Interviewer: The target is a DUF488 domain-containing protein from Bacillales, with this sequence: MLPSGKLYTSNLNGLKKINFAATKLMITRSEINIEGVAMYQALAPSQDLFQFSLDGRKEEADFAWWPKYEERFAAELQFDRKLEALRQVYRMLLEGSHVVLICFCHDHRYCHRRLVGEFFAPYGVKAEELNPVLIEQMKLF

The starting design is a 64-residue minibinder: NSNSMSRSIVEEVAKYVIRKNPEISRSEGERLLDRIRSASDGRSAEEILRSFIRRKGLEEFFFQ

How does it sit?

Designer: Every structure and outcome here is a model's prediction, not a measurement. The binder's opening loop lies against target Leu12, Asn13 and Lys16. Its first helix runs past target Ser30 to Ile34 and Phe104, and its fourth meets target Leu54 and Arg57. The binder's last residue, Gln64, sits among target Thr28, Phe50 and Phe104. Each mutant is compared with the template, the best binder so far.

Interviewer: What does p.Tyr16His + p.Gln64Glu do?

Designer: Binder Tyr16 hydrogen-bonds to target Ser30 and rests on Glu31 and Ile32, while binder Gln64 bonds to target Arg29, Ser30, Phe104 and Cys105. The mutant scores below the template. Glu64 keeps those bonds, but the shorter His16 trades its bond to Ser30 for one to the Glu31 backbone, which may be the cost.

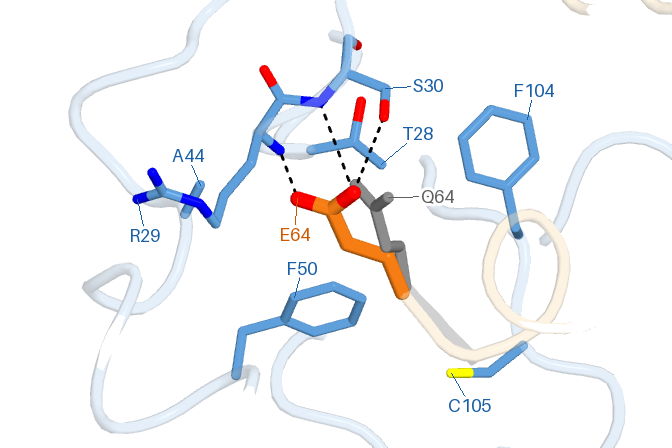
Binder p.Gln64Glu near target Thr28, Ser30, Phe50 and Phe104, with the old side chain gray, the new one orange and target residues blue. In every panel, a dashed line is a polar contact in that particular model; the description keeps to bonds found in a majority of the models.

Interviewer: And p.Asn3Asp + p.Ser4Tyr + p.Phe61Ile?

Designer: In the binder's opening loop, Asn3 bonds to target Asn13 and Asn131, and Ser4 to target Lys16. Binder Phe61, in the fourth helix, only grazes target Phe104. Predicted affinity is far higher, and this becomes the template. Asp3 adds packing on Asn13, Tyr4 keeps the backbone bond to Lys16, and Ile61 settles against Phe104. Closer hydrophobic packing plausibly helps, though the credit can't be divided.

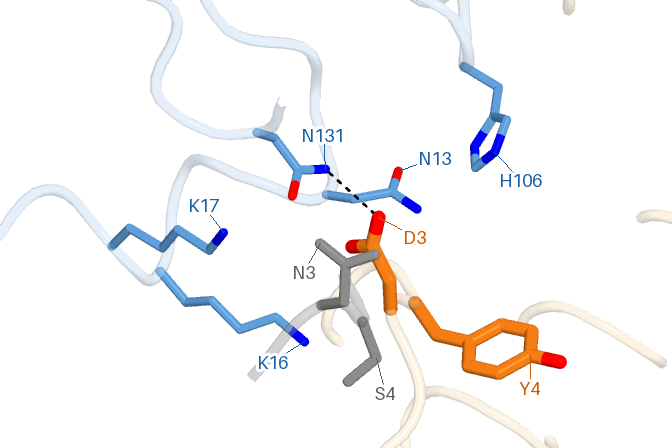
Binder p.Asn3Asp + p.Ser4Tyr beside target Asn13, Lys16 and Asn131.

Interviewer: What about p.Ser2Asn + p.Tyr16His?

Designer: Binder Ser2 brushes target Lys16, and binder Tyr16 bonds to target Ser30. This is a much poorer predicted binder. Asn2 makes only glancing contacts. His16 again misses the Ser30 bond, and binder Val13 leaves target Phe104, as in the earlier histidine mutant. The repetition casts suspicion on His16.

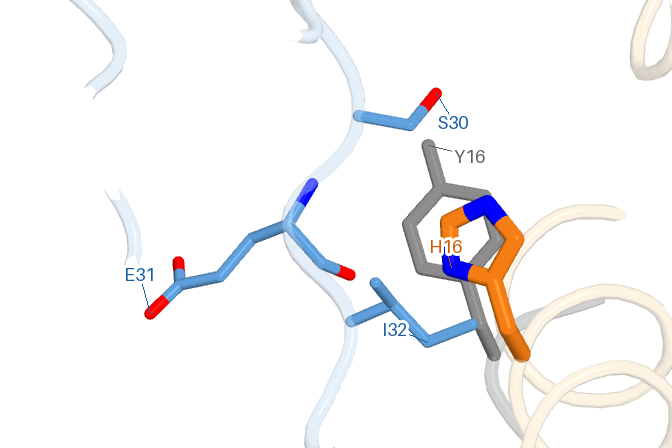
Binder p.Tyr16His with target Ser30, Glu31 and Ile32.

Interviewer: How does p.Ile9Leu + p.Phe63Lys fare?

Designer: Binder Ile9, in the first helix, rests on target Leu12 and Leu15, and binder Phe63 on target Leu54 and Arg57. It scores far below the template, and the model cannot place it reliably. Lysine might be repelled by Arg57, or leucine might fit badly, but there are no dependable contacts to check.

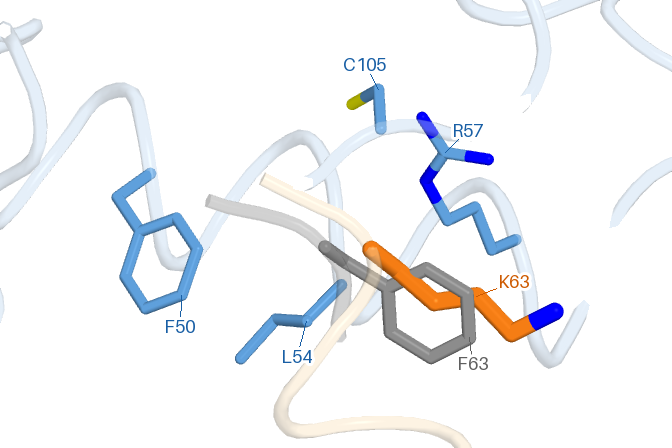
Binder p.Phe63Lys with target Phe50, Leu54 and Arg57.

Interviewer: And p.Tyr4Met + p.Glu46Lys?

Designer: Binder Tyr4 holds target Lys16 through a backbone bond, while binder Glu46, in the third helix, skims target Asn13. Predicted affinity is much lower, again with no trustworthy placement. Adding positive charge in the region of Lys16 could be unfavorable, as could losing the ring, but both are guesses.

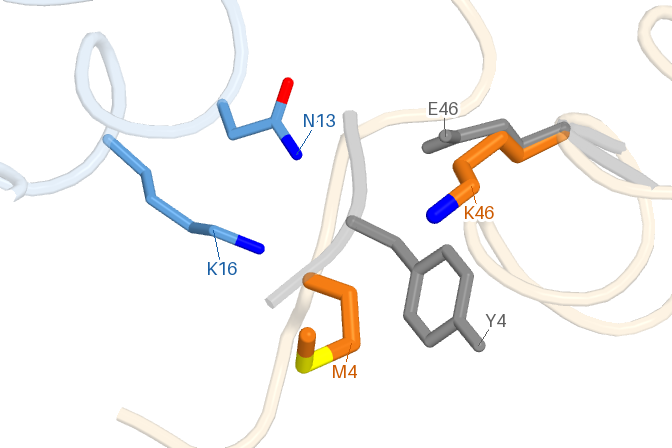
Binder p.Tyr4Met + p.Glu46Lys, laid onto the template's pose, near target Asn13 and Lys16.

Interviewer: What happens with p.Ser2Asn + p.Phe63His?

Designer: Binder Ser2 has just its light touch on target Lys16, and binder Phe63 lies against target Leu54 and Arg57. The result is a better predicted binder and the new template. Asn2 gains a backbone bond to Lys16, His63 preserves the packing, and binder Glu12 now meets target Asn33. A flat, more polar ring may suit a partly charged surface, though either mutation could be responsible.

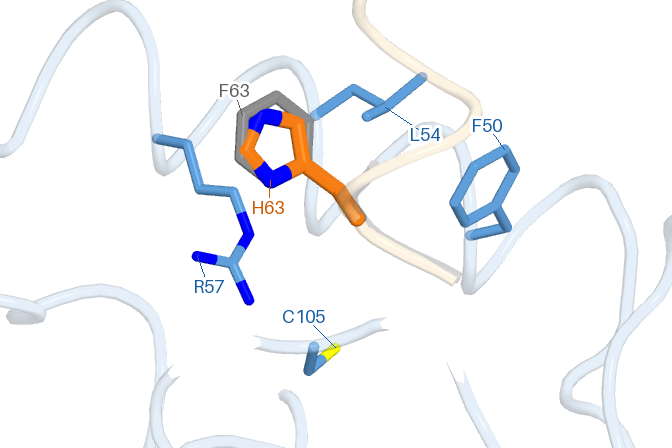
Binder p.Phe63His beside target Leu54 and Arg57.

Interviewer: How about p.Tyr16Phe + p.Phe62Gln?

Designer: Binder Tyr16 bonds to target Ser30, and binder Phe62, in the fourth helix, packs against target Phe104. This one scores well below the template. Without a hydroxyl, Phe16 still packs but cannot make that bond, and polar Gln62 hardly reaches Phe104. Binder Asp3 also loses bonds to target Asn13 and Asn131. Both mutations remove plausible supports.

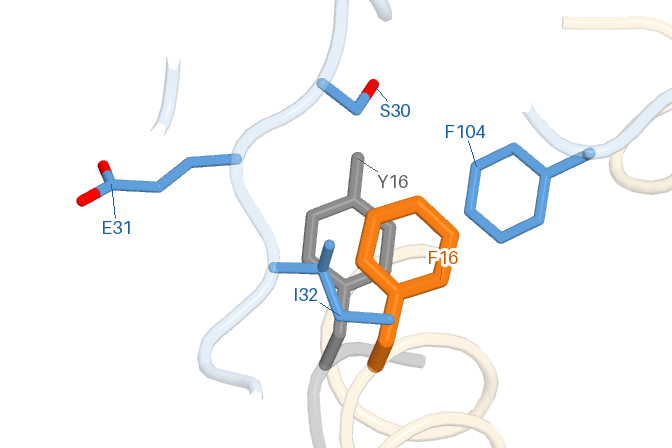
Binder p.Tyr16Phe among target Ser30, Ile32 and Phe104.

Interviewer: What comes of p.Ile9Val + p.Glu12Ala?

Designer: Both are in the binder's first helix, where Ile9 touches target Leu12, Leu15 and Ile34, and Glu12 touches target Asn33. Predicted affinity is higher, so both carry forward. Val9 retains Leu12 and Ile34, Ala12 makes only faint contact, and binder Val13 gains target Ile32. Smaller side chains may let the helix nestle against this hydrophobic patch.

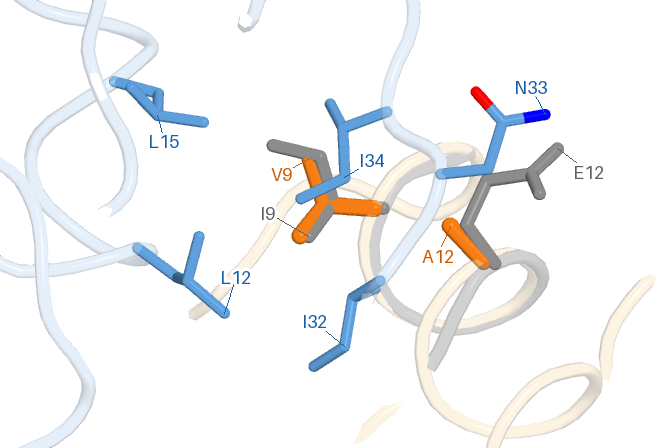
Binder p.Ile9Val + p.Glu12Ala facing target Leu12, Leu15 and Ile32 to Ile34.

Interviewer: And p.Ile61Trp + p.Phe62Thr?

Designer: Binder Ile61 and Phe62 both lean on target Phe104. The mutant is a far poorer predicted binder. Neither replacement keeps a stable contact, and binder Val13 and Glu60 lose their packing too. Tryptophan may be too bulky and threonine too small and polar to maintain the cluster around Phe104.

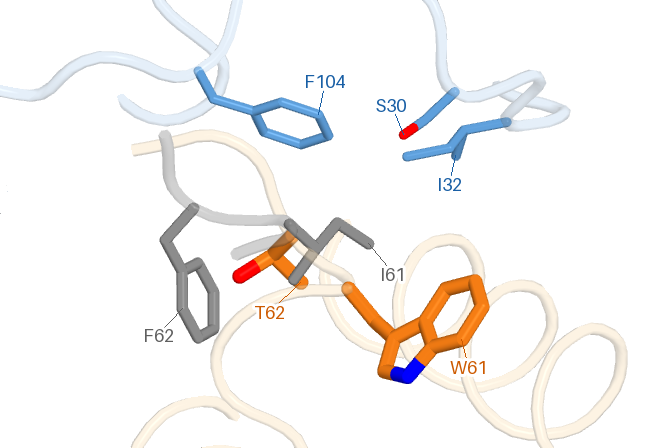
Binder p.Ile61Trp + p.Phe62Thr near target Ser30, Ile32 and Phe104.

Interviewer: What about p.Phe62Ile + p.Gln64Leu?

Designer: Binder Phe62 covers target Phe104, while binder Gln64 bonds to target Ser30 and the backbones of Arg29, Phe104 and Cys105. Predicted affinity is sharply lower. Ile62 drifts from the target, and Leu64 merely brushes Phe50. Leucine's side chain cannot hydrogen-bond, and even the backbone bonds vanish, suggesting the tail has come loose. A new salt bridge from binder Glu60 to target Lys58 doesn't compensate.

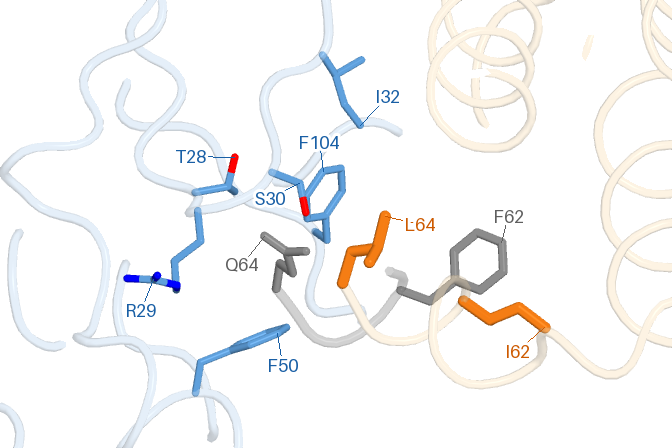
Binder p.Phe62Ile + p.Gln64Leu with target Arg29, Ser30, Phe50 and Phe104.

Interviewer: And p.Phe62Met + p.Gln64Glu at those positions?

Designer: The same packing on target Phe104 and bonds around target Ser30 are at stake. It scores about level with the template, which stays. Met62 still reaches Phe104, and Glu64 keeps the bonding network. Flexible methionine can apparently stand in for the ring, and glutamate shares glutamine's shape and ability to accept hydrogen bonds.

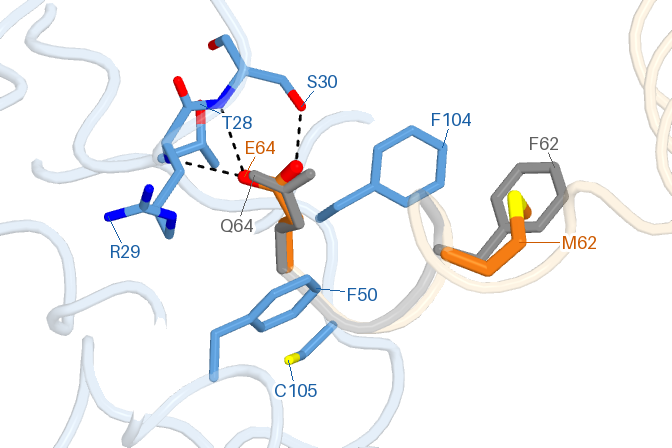
Binder p.Phe62Met + p.Gln64Glu with target Arg29, Ser30, Phe104 and Cys105.

Interviewer: What does p.Met5Tyr + p.Glu60Val do?

Designer: Binder Met5, in the opening loop, rests on target Leu12 and Asn13, and binder Glu60 on target Leu54. This is a poorer predicted binder, and it docks differently. Tyr5 lands on target Glu118 and Ala121, while Val60 finds no lasting partner. Perhaps a rigid ring cannot fit where methionine does.

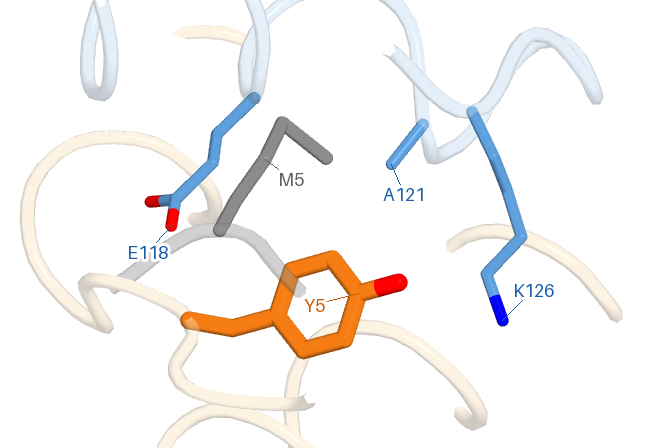
Binder p.Met5Tyr near target Glu118, Ala121 and Lys126, with the old binder laid onto the new pose.

Interviewer: How does p.Glu60Gly + p.Gln64Glu compare?

Designer: Binder Glu60 contacts target Leu54, and binder Gln64 ties the tail to target Ser30 and its neighbors. Predicted affinity is essentially unchanged, so the template stands. Gly60 gives up most of its contact, while Glu64 preserves the bonds. The side chain at 60 seems to contribute little, unless the mutations offset each other.

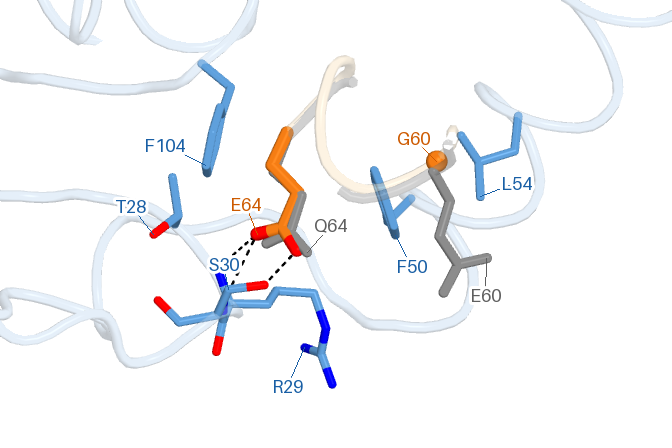
Binder p.Glu60Gly + p.Gln64Glu with target Ser30, Phe50, Leu54 and Phe104.

Interviewer: And p.Arg19Glu + p.Gln64Glu?

Designer: Binder Arg19, in the first helix, bonds to the backbone of target Glu31, and binder Gln64 has its usual network. The mutant is neither a better nor a poorer predicted binder, and isn't kept. Glu19 loses the bond and Glu64 holds its own, so the arginine's contact looks dispensable despite the charge reversal.

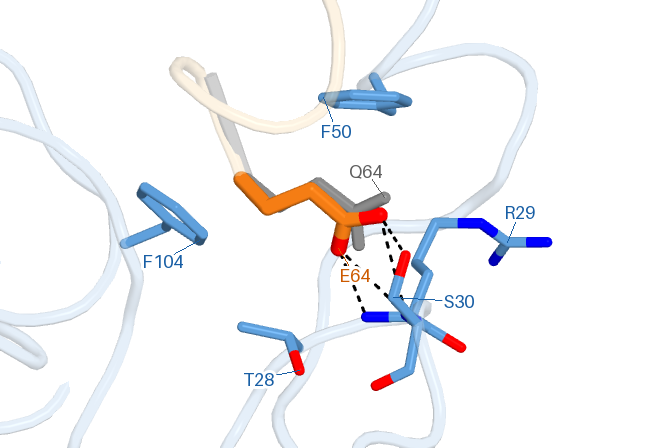
Binder p.Gln64Glu among target Thr28, Arg29, Ser30 and Phe50.

Interviewer: What about p.Glu46Asp + p.Gln64Glu?

Designer: Binder Glu46 only grazes target Asn13, and binder Gln64 is bonded around target Ser30. This mutant scores above the template and replaces it. Asp46 remains peripheral, Glu64 keeps the same contacts, and binder Ala12 now packs on target Ile34. The contacts don't really explain the gain. Glu64's earlier pairings brought no improvement, which hints at Asp46 without isolating it.

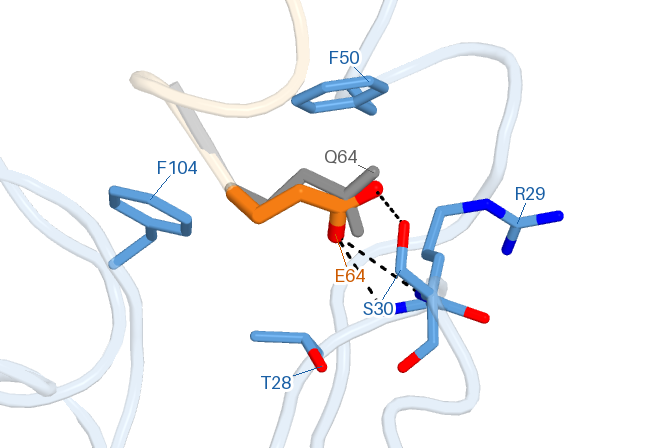
Binder p.Gln64Glu beside target Arg29, Ser30, Phe50 and Phe104.

Interviewer: And p.Arg50Thr + p.His63Val?

Designer: Binder Arg50, in the third helix, lightly touches target Asn13 and Phe104, and binder His63 lies on target Leu54 and Arg57. Predicted affinity is lower. Val63 keeps both partners, but Thr50 falls out of contact, and binder Met5, Val13 and Ile61 all slip off Phe104. Either mutation may have loosened that cluster indirectly.

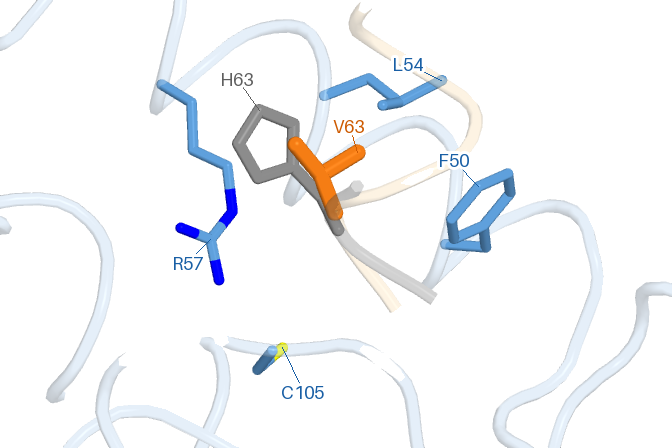
Binder p.His63Val next to target Phe50, Leu54 and Arg57.

Interviewer: Which design comes out best overall?

Designer: The one carrying p.Ser2Asn + p.Asn3Asp + p.Ser4Tyr + p.Ile9Val + p.Glu12Ala + p.Glu46Asp + p.Phe61Ile + p.Phe63His + p.Gln64Glu. It scores far above the start, with a confidently predicted interface. Its sequence is: NNDYMSRSVVEAVAKYVIRKNPEISRSEGERLLDRIRSASDGRSADEILRSFIRRKGLEEIFHE

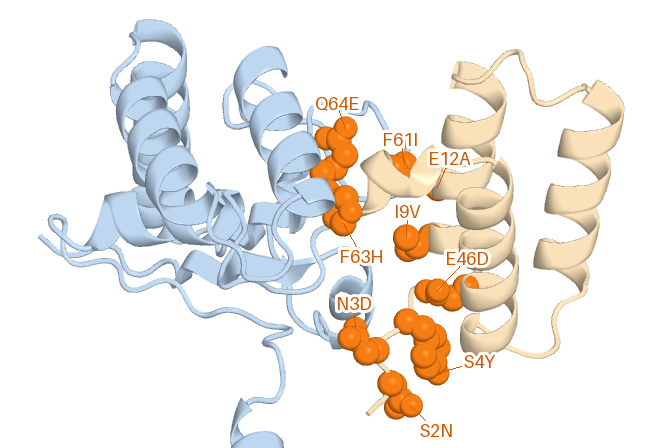
The whole final complex, target pale blue and binder pale orange, with side chains that differ from the start as orange spheres.

Interviewer: So what does this target want from a binder?

Designer: The predictions favor a hydrophobic cluster around target Phe104, built from binder Met5, Val13, Ile61 and phenylalanine or methionine at 62. Target Ser30 is best served by binder Tyr16 and by glutamate or glutamine at 64, whose backbone also pairs with target Phe104 and Cys105.

Elsewhere, they favor small residues at binder 9 and 12 against target Leu12 and Ile34, and a ring such as histidine at 63 against target Leu54 and Arg57. Binder Asn2, Asp3 and Tyr4 hold target Asn13 and Lys16, largely through their backbones. Binder 46 does best as aspartate, while 19 and 60 appear to have some latitude.

Because the mutations come in combinations, the warnings are tentative. The predictions argue against replacing binder Tyr16, and against tyrosine at binder 5, lysine at 46 or 63, tryptophan at 61, polar or beta-branched residues at 62, and leucine at 64.